How can a small helical protein hold on to a surface made largely of loops and short stretches of strand? This site on the tail terminator from Mycobacteroides mixes nonpolar side chains with exposed backbone and an acidic group. A binder has to cover the greasy parts while replacing the hydrogen bonds to water that the polar parts give up.

The target sequence is: MGLYPPMLHPDLEKVAGIYLSGRAEVTVAVGTKLPPTPPNRTKPAPFLRTEFGGGGQINPLEFRLHTILHSYNADEDAAADTSITATALLGAASGETVNGWFISHAVADVLTHRTPDPDVPNMARYRSQATWIVTGKPLGSPITP

The starting design, a 63-residue minibinder, is: MSVRETLRKAMNHLTQAEKNAQFILDWLEERGIAPEIQKALKELIIVIRELKEIVSYLQKQVQ

Structure prediction before any mutation:
Amino acid sequence: MGLYPPMLHPDLEKVAGIYLSGRAEVTVAVGTKLPPTPPNRTKPAPFLRTEFGGGGQINPLEFRLHTILHSYNADEDAAADTSITATALLGAASGETVNGWFISHAVADVLTHRTPDPDVPNMARYRSQATWIVTGKPLGSPITP
Amino acid sequence: MSVRETLRKAMNHLTQAEKNAQFILDWLEERGIAPEIQKALKELIIVIRELKEIVSYLQKQVQ
């Protein structure tokens, strides 16, 4: 039995999405799920999707957690530019509190690269990854503020 | 990064460090264990509070 109580980690893809949505530099919609596939006759809207990439507890109080970022756009250059901007923002999050969770360290550890999504053939997709170290909350704490 | 932004982030880090140290101290005190660590944590919290006062002062000078 450990010296410290059980600790909760955040729903990281939600927290990362909130962080990006709050940034003026991010001008596209941000969410955790793919929007519905549009009919062939409609132009799909640009979209950033945050995905939890796993992680683990690194000490009694903190977790090292990964956000996988997906940037979708019908315009190839815009998909890449949006990914590069958002990746830099994720990597600069150290010292921020987002949705009640404190980020003690942040790094962009897989930089923007092209990864077409076969489920979304009419959009370009660029993928990246950032790693955050986040302070946990004791079991019984509210997960949201 | 600007001096103002650096100081804001420094205050956030110090505030969280204080909260973390206090949480550990409270946990150890409740269980009555590790008295030398308890003493070290009390001293650490005092130092953190002193640093927060310095950072707060510097923030006011930049305003």

Every structure and every effect on binding here is a prediction, presumably a sensible one, and none has been measured. Each step alters the parent sequence, meaning the best design so far. At the outset, the binder meets the target through its first helix.

## Asn12 and Phe23

What happens if we change the binder's Asn12 to Val and Phe23 to Tyr? Computed binding goes down sharply. In the parent, Asn12 hydrogen-bonds to the backbone of target Gly95, and Phe23 rests against target Pro5, Leu61 and Pro138. Valine cannot make that bond, and tyrosine brings a hydroxyl into nonpolar surroundings. Either could matter, but the variant has no dependable placement to inspect.

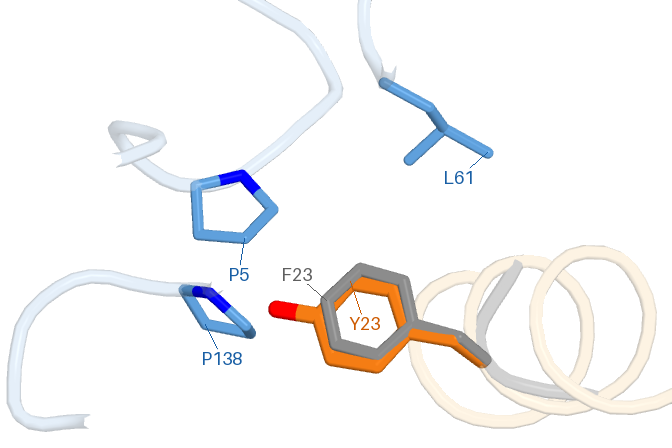
Phe23 to Tyr, overlaid on the parent's pose, with the old side chain gray, the new one orange, and target Pro5, Leu61 and Pro138 blue. Dashes in these pictures mark polar contacts in a single prediction; some don't hold up in repeat predictions, and the text doesn't count them.

## Arg8 and Ile33

And if the binder's Arg8 goes to Ala and Ile33 to Leu? This is expected to hurt badly, and the binder's position becomes uncertain. Arg8 forms a salt bridge with target Glu96, whereas Ile33, in a loop, has no regular partner. Losing the charge pair is the likelier cause.

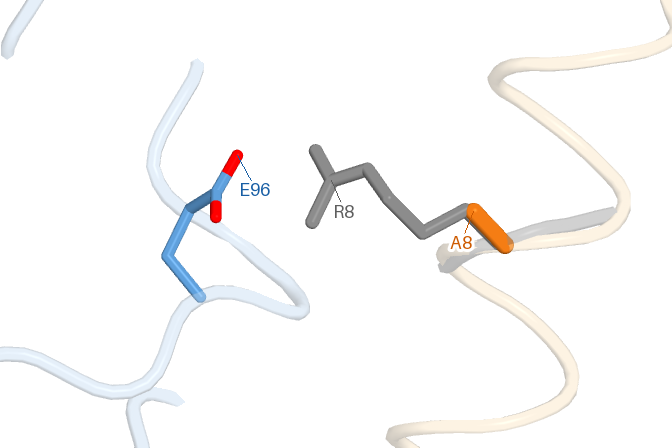
Arg8 to Ala, overlaid on the parent's pose beside target Glu96.

## His13, Ile24, Trp27 and Leu28

What do four substitutions along the first helix do: His13 to Tyr, Ile24 to Phe, Trp27 to Tyr and Leu28 to Tyr? The variant outperforms in silico and becomes the parent sequence.

Tyr13 trades histidine's hydrogen bond to target Ser94 for bonds to the backbone of Gly95 and Ser104, still lying against Phe102. Phe24 reaches target Pro5 as well as Leu61. Tyr27 keeps target Pro5, gives up tryptophan's contacts with Leu3 and Tyr4, and bonds to the Gly2 backbone. Tyr28 touches target Leu3 and bonds to its backbone, where leucine had no lasting contact. A ring tipped with a hydroxyl plausibly suits this mixed surface, though the credit belongs to all four together.

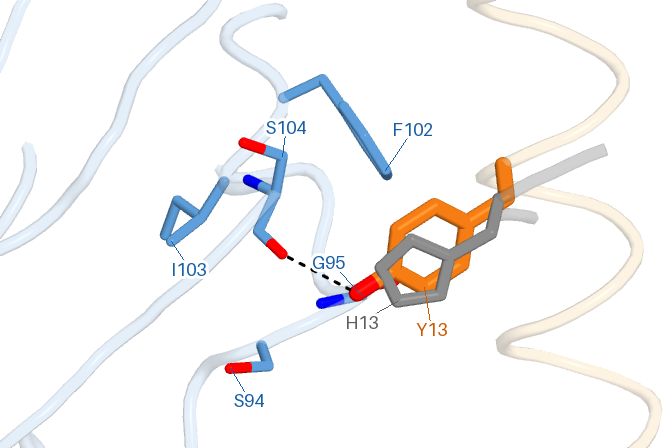
His13 to Tyr among target Ser94, Gly95, Phe102 and Ser104.

## Lys9 and Gln16

How does the binder respond to Lys9 to Ser with Gln16 to Asp? It underperforms severely in silico, with no trustworthy docking. Lys9 bonds to the backbone of target Ala92 and Ser94 and pairs with Glu96, work for which serine probably lacks both reach and charge. Gln16 lies against target Phe102 and Thr135, where a short acid may also sit poorly.

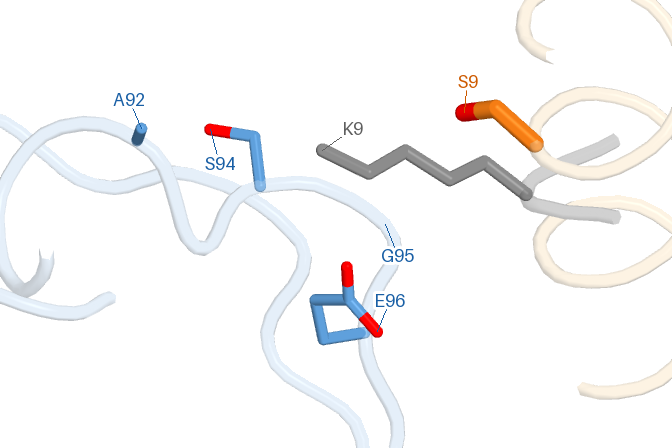
Lys9 to Ser near target Ala92, Ser94, Gly95 and Glu96.

## Lys9 and Phe23

What about Lys9 to Tyr together with Phe23 to Tyr? Computed binding goes down. The binder's Tyr9 still touches target Gly95 and Glu96, and hydrogen-bonds to the latter, but the salt bridge and backbone bonds are gone. Tyr23 keeps target Pro138 and loses Pro5. Both positions give something up, so either may be responsible.

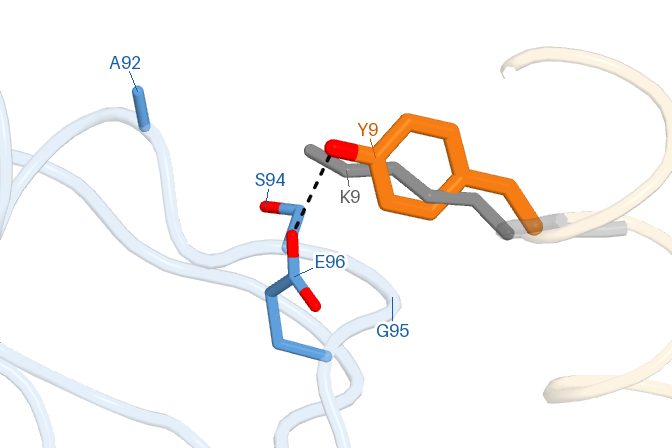
Lys9 to Tyr beside target Ala92, Ser94, Gly95 and Glu96.

## Tyr27 and Arg31

Near the end of the first helix, what follows from Tyr27 to Glu and Arg31 to His? The pair is expected to hurt. Glu27 stays against target Pro5 but drops the bond to Gly2. His31 only grazes target Leu3, where arginine lay against Met1. The binder's Tyr28 also loses its backbone bond to Leu3, suggesting a looser hold on the target's N-terminus.

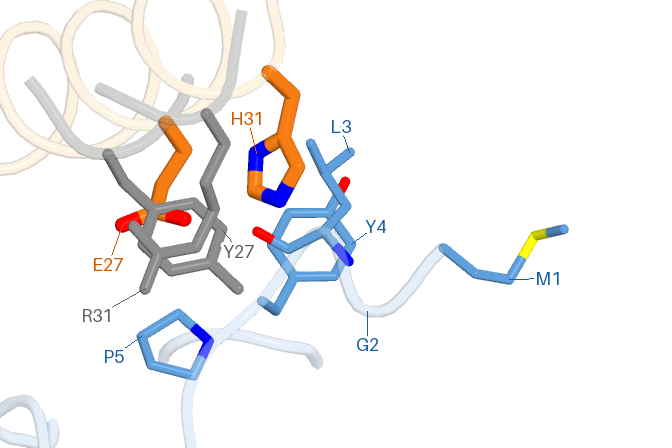
Tyr27 to Glu and Arg31 to His along target Met1 through Pro5.

## Asn20 and Tyr28

What would you predict for Asn20 to Gln and Tyr28 to Pro? Computed binding falls steeply, and no reliable complex emerges. Proline removes the ring and hydroxyl that meet target Leu3, and it lacks the backbone NH that a helix uses. That seems a bigger disturbance than lengthening the binder's Asn20 beside target Leu61, though neither is tested alone.

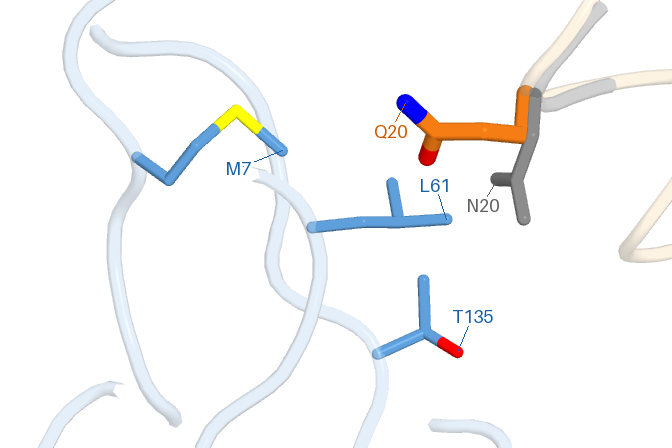
Asn20 to Gln, overlaid on the parent's pose near target Met7, Leu61 and Thr135.

## Arg8 and Asn12

How do two close chemical relatives fare, Arg8 to Lys and Asn12 to Asp? They are expected to hurt greatly, leaving the binder without a clear placement. Lysine keeps the charge but may not reproduce arginine's bridge to target Glu96. Aspartate lacks the amide that bonds to the target's Gly95 backbone, and it puts a negative charge near Glu96, a plausible double penalty.

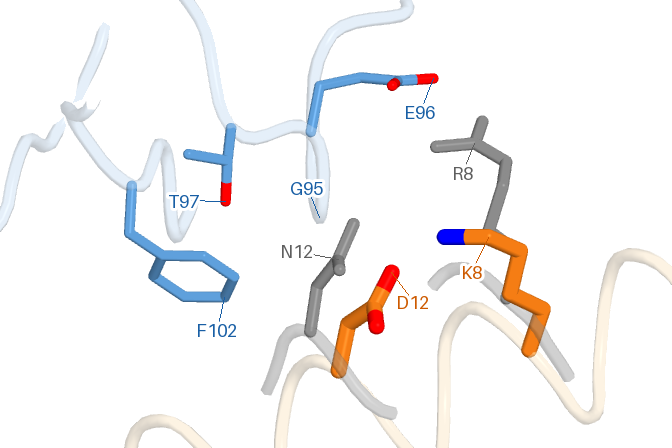
Asn12 to Asp and Arg8 to Lys with target Gly95, Glu96, Thr97 and Phe102.

## Phe24 and Tyr27

What if we combine Phe24 to Ile with Tyr27 to Glu? The variant underperforms by a wide margin in silico and cannot be placed with confidence. Both binder rings that cover target Pro5 disappear, along with the hydroxyl that bonds to Gly2. The earlier Glu27 variant, which kept Phe24, still docked, as did the starting design with Ile24 and Trp27. Perhaps this patch needs a ring in at least one of these positions.

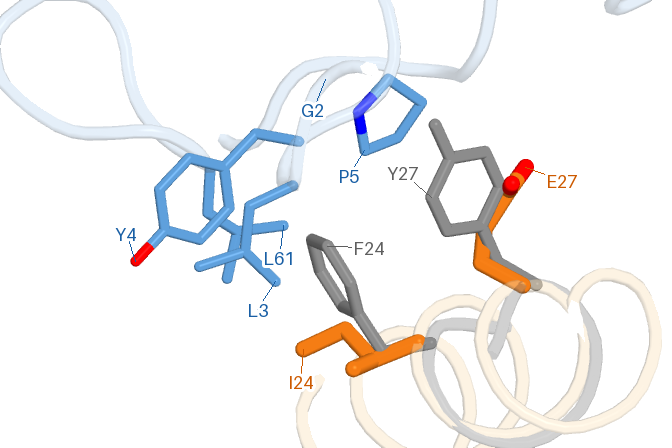
Tyr27 to Glu and Phe24 to Ile, overlaid on the parent's pose by target Gly2 through Pro5 and Leu61.

## Phe24 and Tyr27 again

And Phe24 to Val with Tyr27 to Trp? Computed binding goes down. Val24 has no consistent contact, apparently being too short to reach target Pro5 and Leu61. Trp27 bonds to the backbone of target Leu3 instead of Gly2, while the binder's Tyr28 loses its hold on Leu3. The larger ring does not seem to make up for what is lost around it.

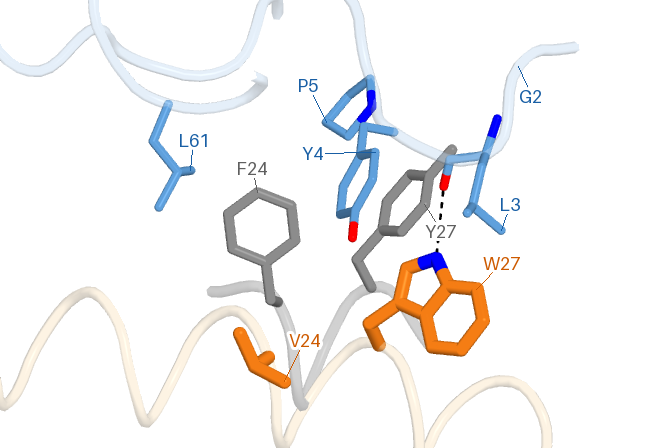
Tyr27 to Trp and Phe24 to Val by target Gly2 through Pro5 and Leu61.

## Lys9 and Tyr13

Where do Lys9 to Arg and Tyr13 to Phe leave the binder? It underperforms in silico. Arg9 preserves the backbone bonds and the salt bridge, but loses lysine's snug fit along target Ser94, Gly95 and Glu96. Phe13 keeps the ring contacts but cannot bond to the backbone of target Gly95 and Ser104. The missing hydroxyl is a tempting explanation, although arginine's fit may contribute.

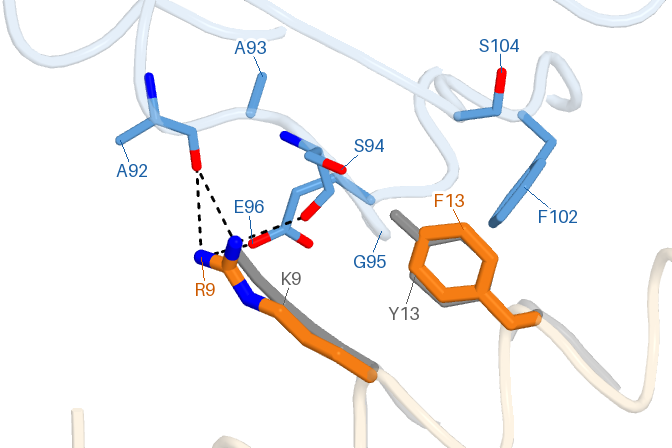
Lys9 to Arg and Tyr13 to Phe with target Ala92 through Glu96, Phe102 and Ser104.

## Asp26 and Glu30

What comes of Asp26 to Ala and Glu30 to Ala in the first helix? Computed binding goes up, and both substitutions join the parent sequence. Neither acid had a stable partner, but Ala26 now meets target Pro142 and Ala30 meets Ile143. The binder's Phe23 and Tyr27 also reach Pro142, while Asn20 eases off target Leu61 and Arg31 off Met1. Small, helix-favoring methyl groups probably let the target's nonpolar C-terminal stretch settle closer.

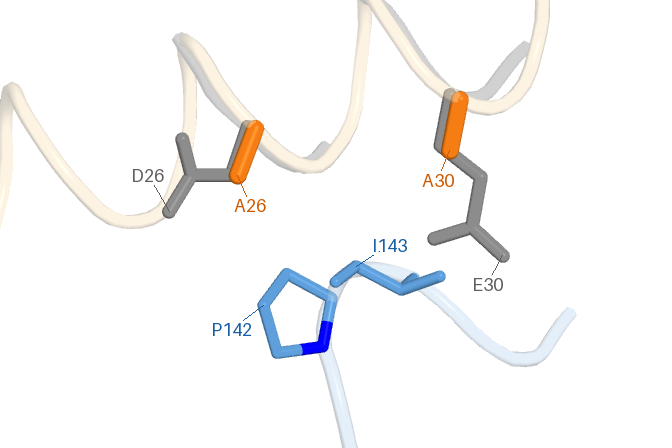
Asp26 to Ala and Glu30 to Ala beside target Pro142 and Ile143.

## Asn20 and Tyr28

What is the effect of Asn20 to Thr with Tyr28 to Phe? The combination is expected to hurt. Thr20 sits against target Leu61, which asparagine now only brushes. Phe28 touches target Leu3 and Tyr4 but loses the bond to the Leu3 backbone, and the binder's Phe23 and Ala26 slip off target Pro142. The lost hydrogen bond is a reasonable suspect.

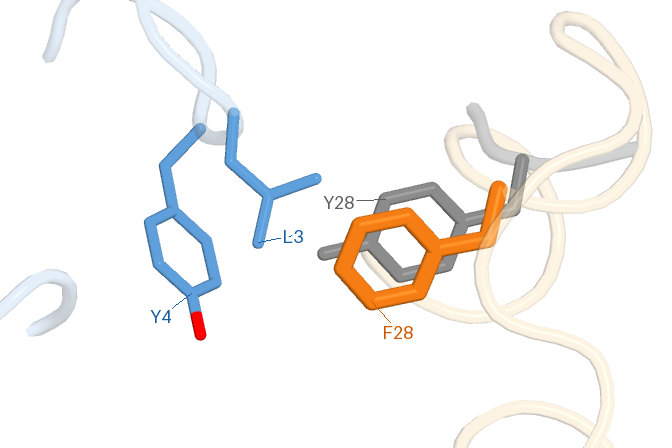
Tyr28 to Phe next to target Leu3 and Tyr4.

## Asn12 and Tyr27

How about Asn12 to Leu and Tyr27 to Ser? Computed binding drops a long way, and the predicted arrangement is unreliable. Leucine cannot replace the bond from the binder's Asn12 to target Gly95. Serine offers little to cover target Pro5 and Pro142, where Tyr27 now lies. Both ends of the interface may be weakened at once.

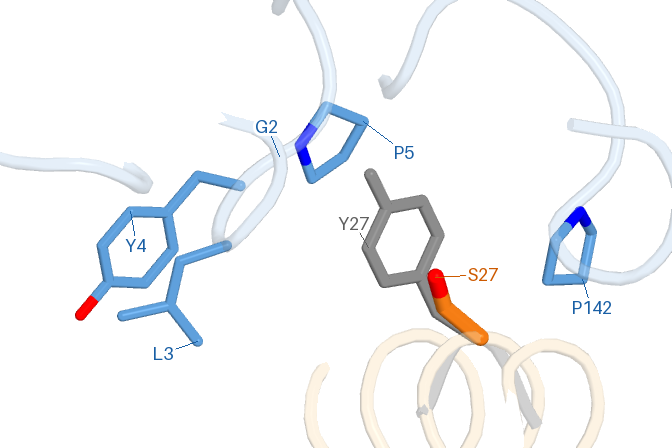
Tyr27 to Ser, overlaid on the parent's pose near target Gly2 through Pro5 and Pro142.

## Asn20 and Tyr57

What if Asn20 to Thr comes with Tyr57 to Phe, in the binder's second helix? This is expected to help, and both are carried forward. Thr20 again firms up a glancing contact with target Leu61, perhaps through its methyl group. Position 57 has no steady contact with either ring, so any contribution would be indirect. The result strengthens the suspicion that Phe28 was the liability in the earlier Thr20 variant.

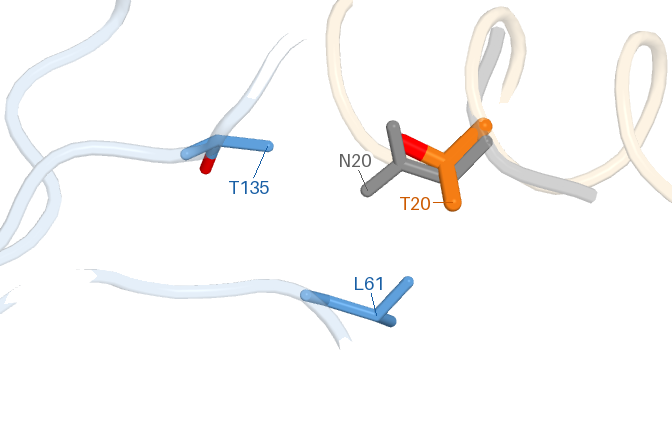
Asn20 to Thr beside target Leu61 and Thr135.

## Thr20 and Ser56

Which way do Thr20 to Asp and Ser56 to Glu move things? Computed binding goes down. Asp20 merely skims target Leu61 and Thr135, and the binder's Phe23 loses target Ser141. Position 56, in the second helix, stays out of regular contact. A carboxylate is probably a poorer neighbor for leucine than threonine is.

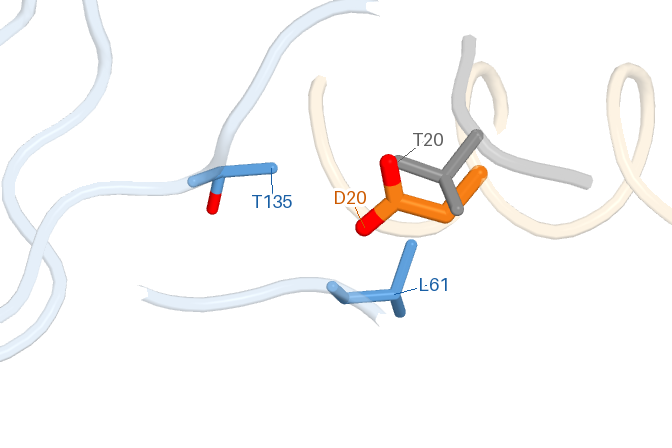
Thr20 to Asp beside target Leu61 and Thr135.

## Phe24 and Ala34

What should we expect from Phe24 to Asn and Ala34 to Leu? The variant underperforms heavily in silico. Asn24 touches and hydrogen-bonds to target Tyr4 but abandons Pro5 and Leu61, while the binder's Phe23 and Ala26 lose target Pro142. Loop residue 34 scarcely reaches target Leu3 in either form. New polar contacts apparently do not repay the lost nonpolar packing.

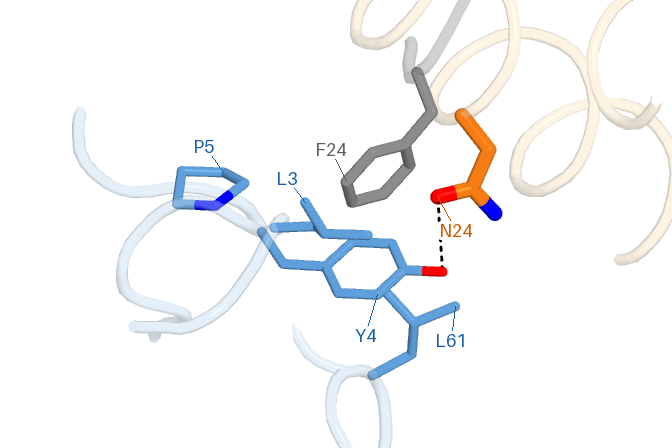
Phe24 to Asn among target Leu3, Tyr4, Pro5 and Leu61.

## Lys19 and Glu53

What happens when the binder's helices swap charges, with Lys19 to Glu and Glu53 to Lys? The variant outperforms in silico, and both substitutions are kept. Neither position has a persistent target contact before or after, so the contacts do not explain the gain.

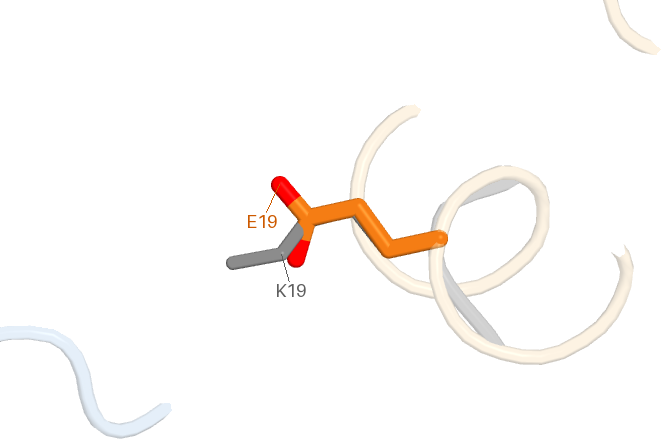
Lys19 to Glu, with no target residue near enough to draw.

## What the target asks of a binder

That step gives the best design overall, with computed binding far above that of the start: MSVRETLRKAMNYLTQAEETAQFFLAYYEARGIAPEIQKALKELIIVIRELKKIVSFLQKQVQ

It carries Tyr13, Glu19, Thr20, Phe24, Ala26, Tyr27, Tyr28, Ala30, Lys53 and Phe57 in place of the starting residues.

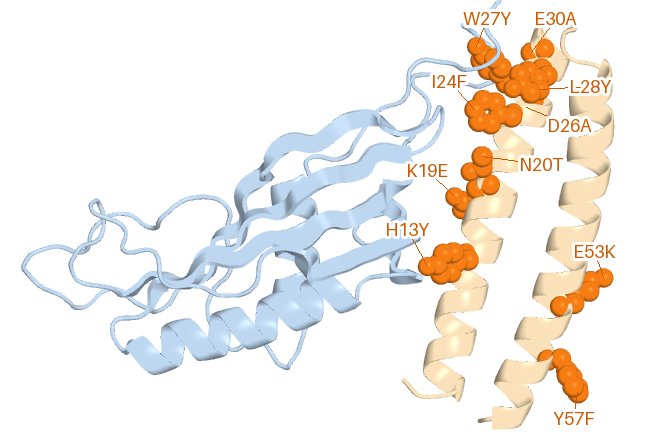
The final complex, with the target pale blue, the binder pale orange, and side chains that differ from the start as orange spheres.

Early in the binder's first helix, the predictions favor precise polar chemistry. Arg8 and Lys9 pair with target Glu96, while Lys9, Asn12 and Tyr13 bond to exposed target backbone. The binder's Asn12, Tyr13 and Gln16 also gather around target Phe102. Even chemically similar replacements in this region underperform in the combinations tried.

Further along, they favor rings at binder positions 23, 24, 27 and 28: phenylalanines against the target's prolines and Leu61, a tyrosine against Pro5 and Pro142, and another whose hydroxyl can reach the Leu3 backbone. Small, uncharged side chains suit the gaps, with alanines at 26 and 30 facing target Pro142 and Ile143. Threonine is favored at 20, although its contact with target Leu61 is not a firm feature of the final complex.

The predictions argue against removing the binder's backbone-bonding groups, shrinking its rings, putting proline in the first helix, or placing acids at positions 12, 16, 20, 26, 27 and 30. Since every step changes several residues, these preferences are inferred from combinations. Together they point to a helix that meets backbone with hydrogen bonds, the acid with positive charge, and the proline-rich loops with rings and methyl groups.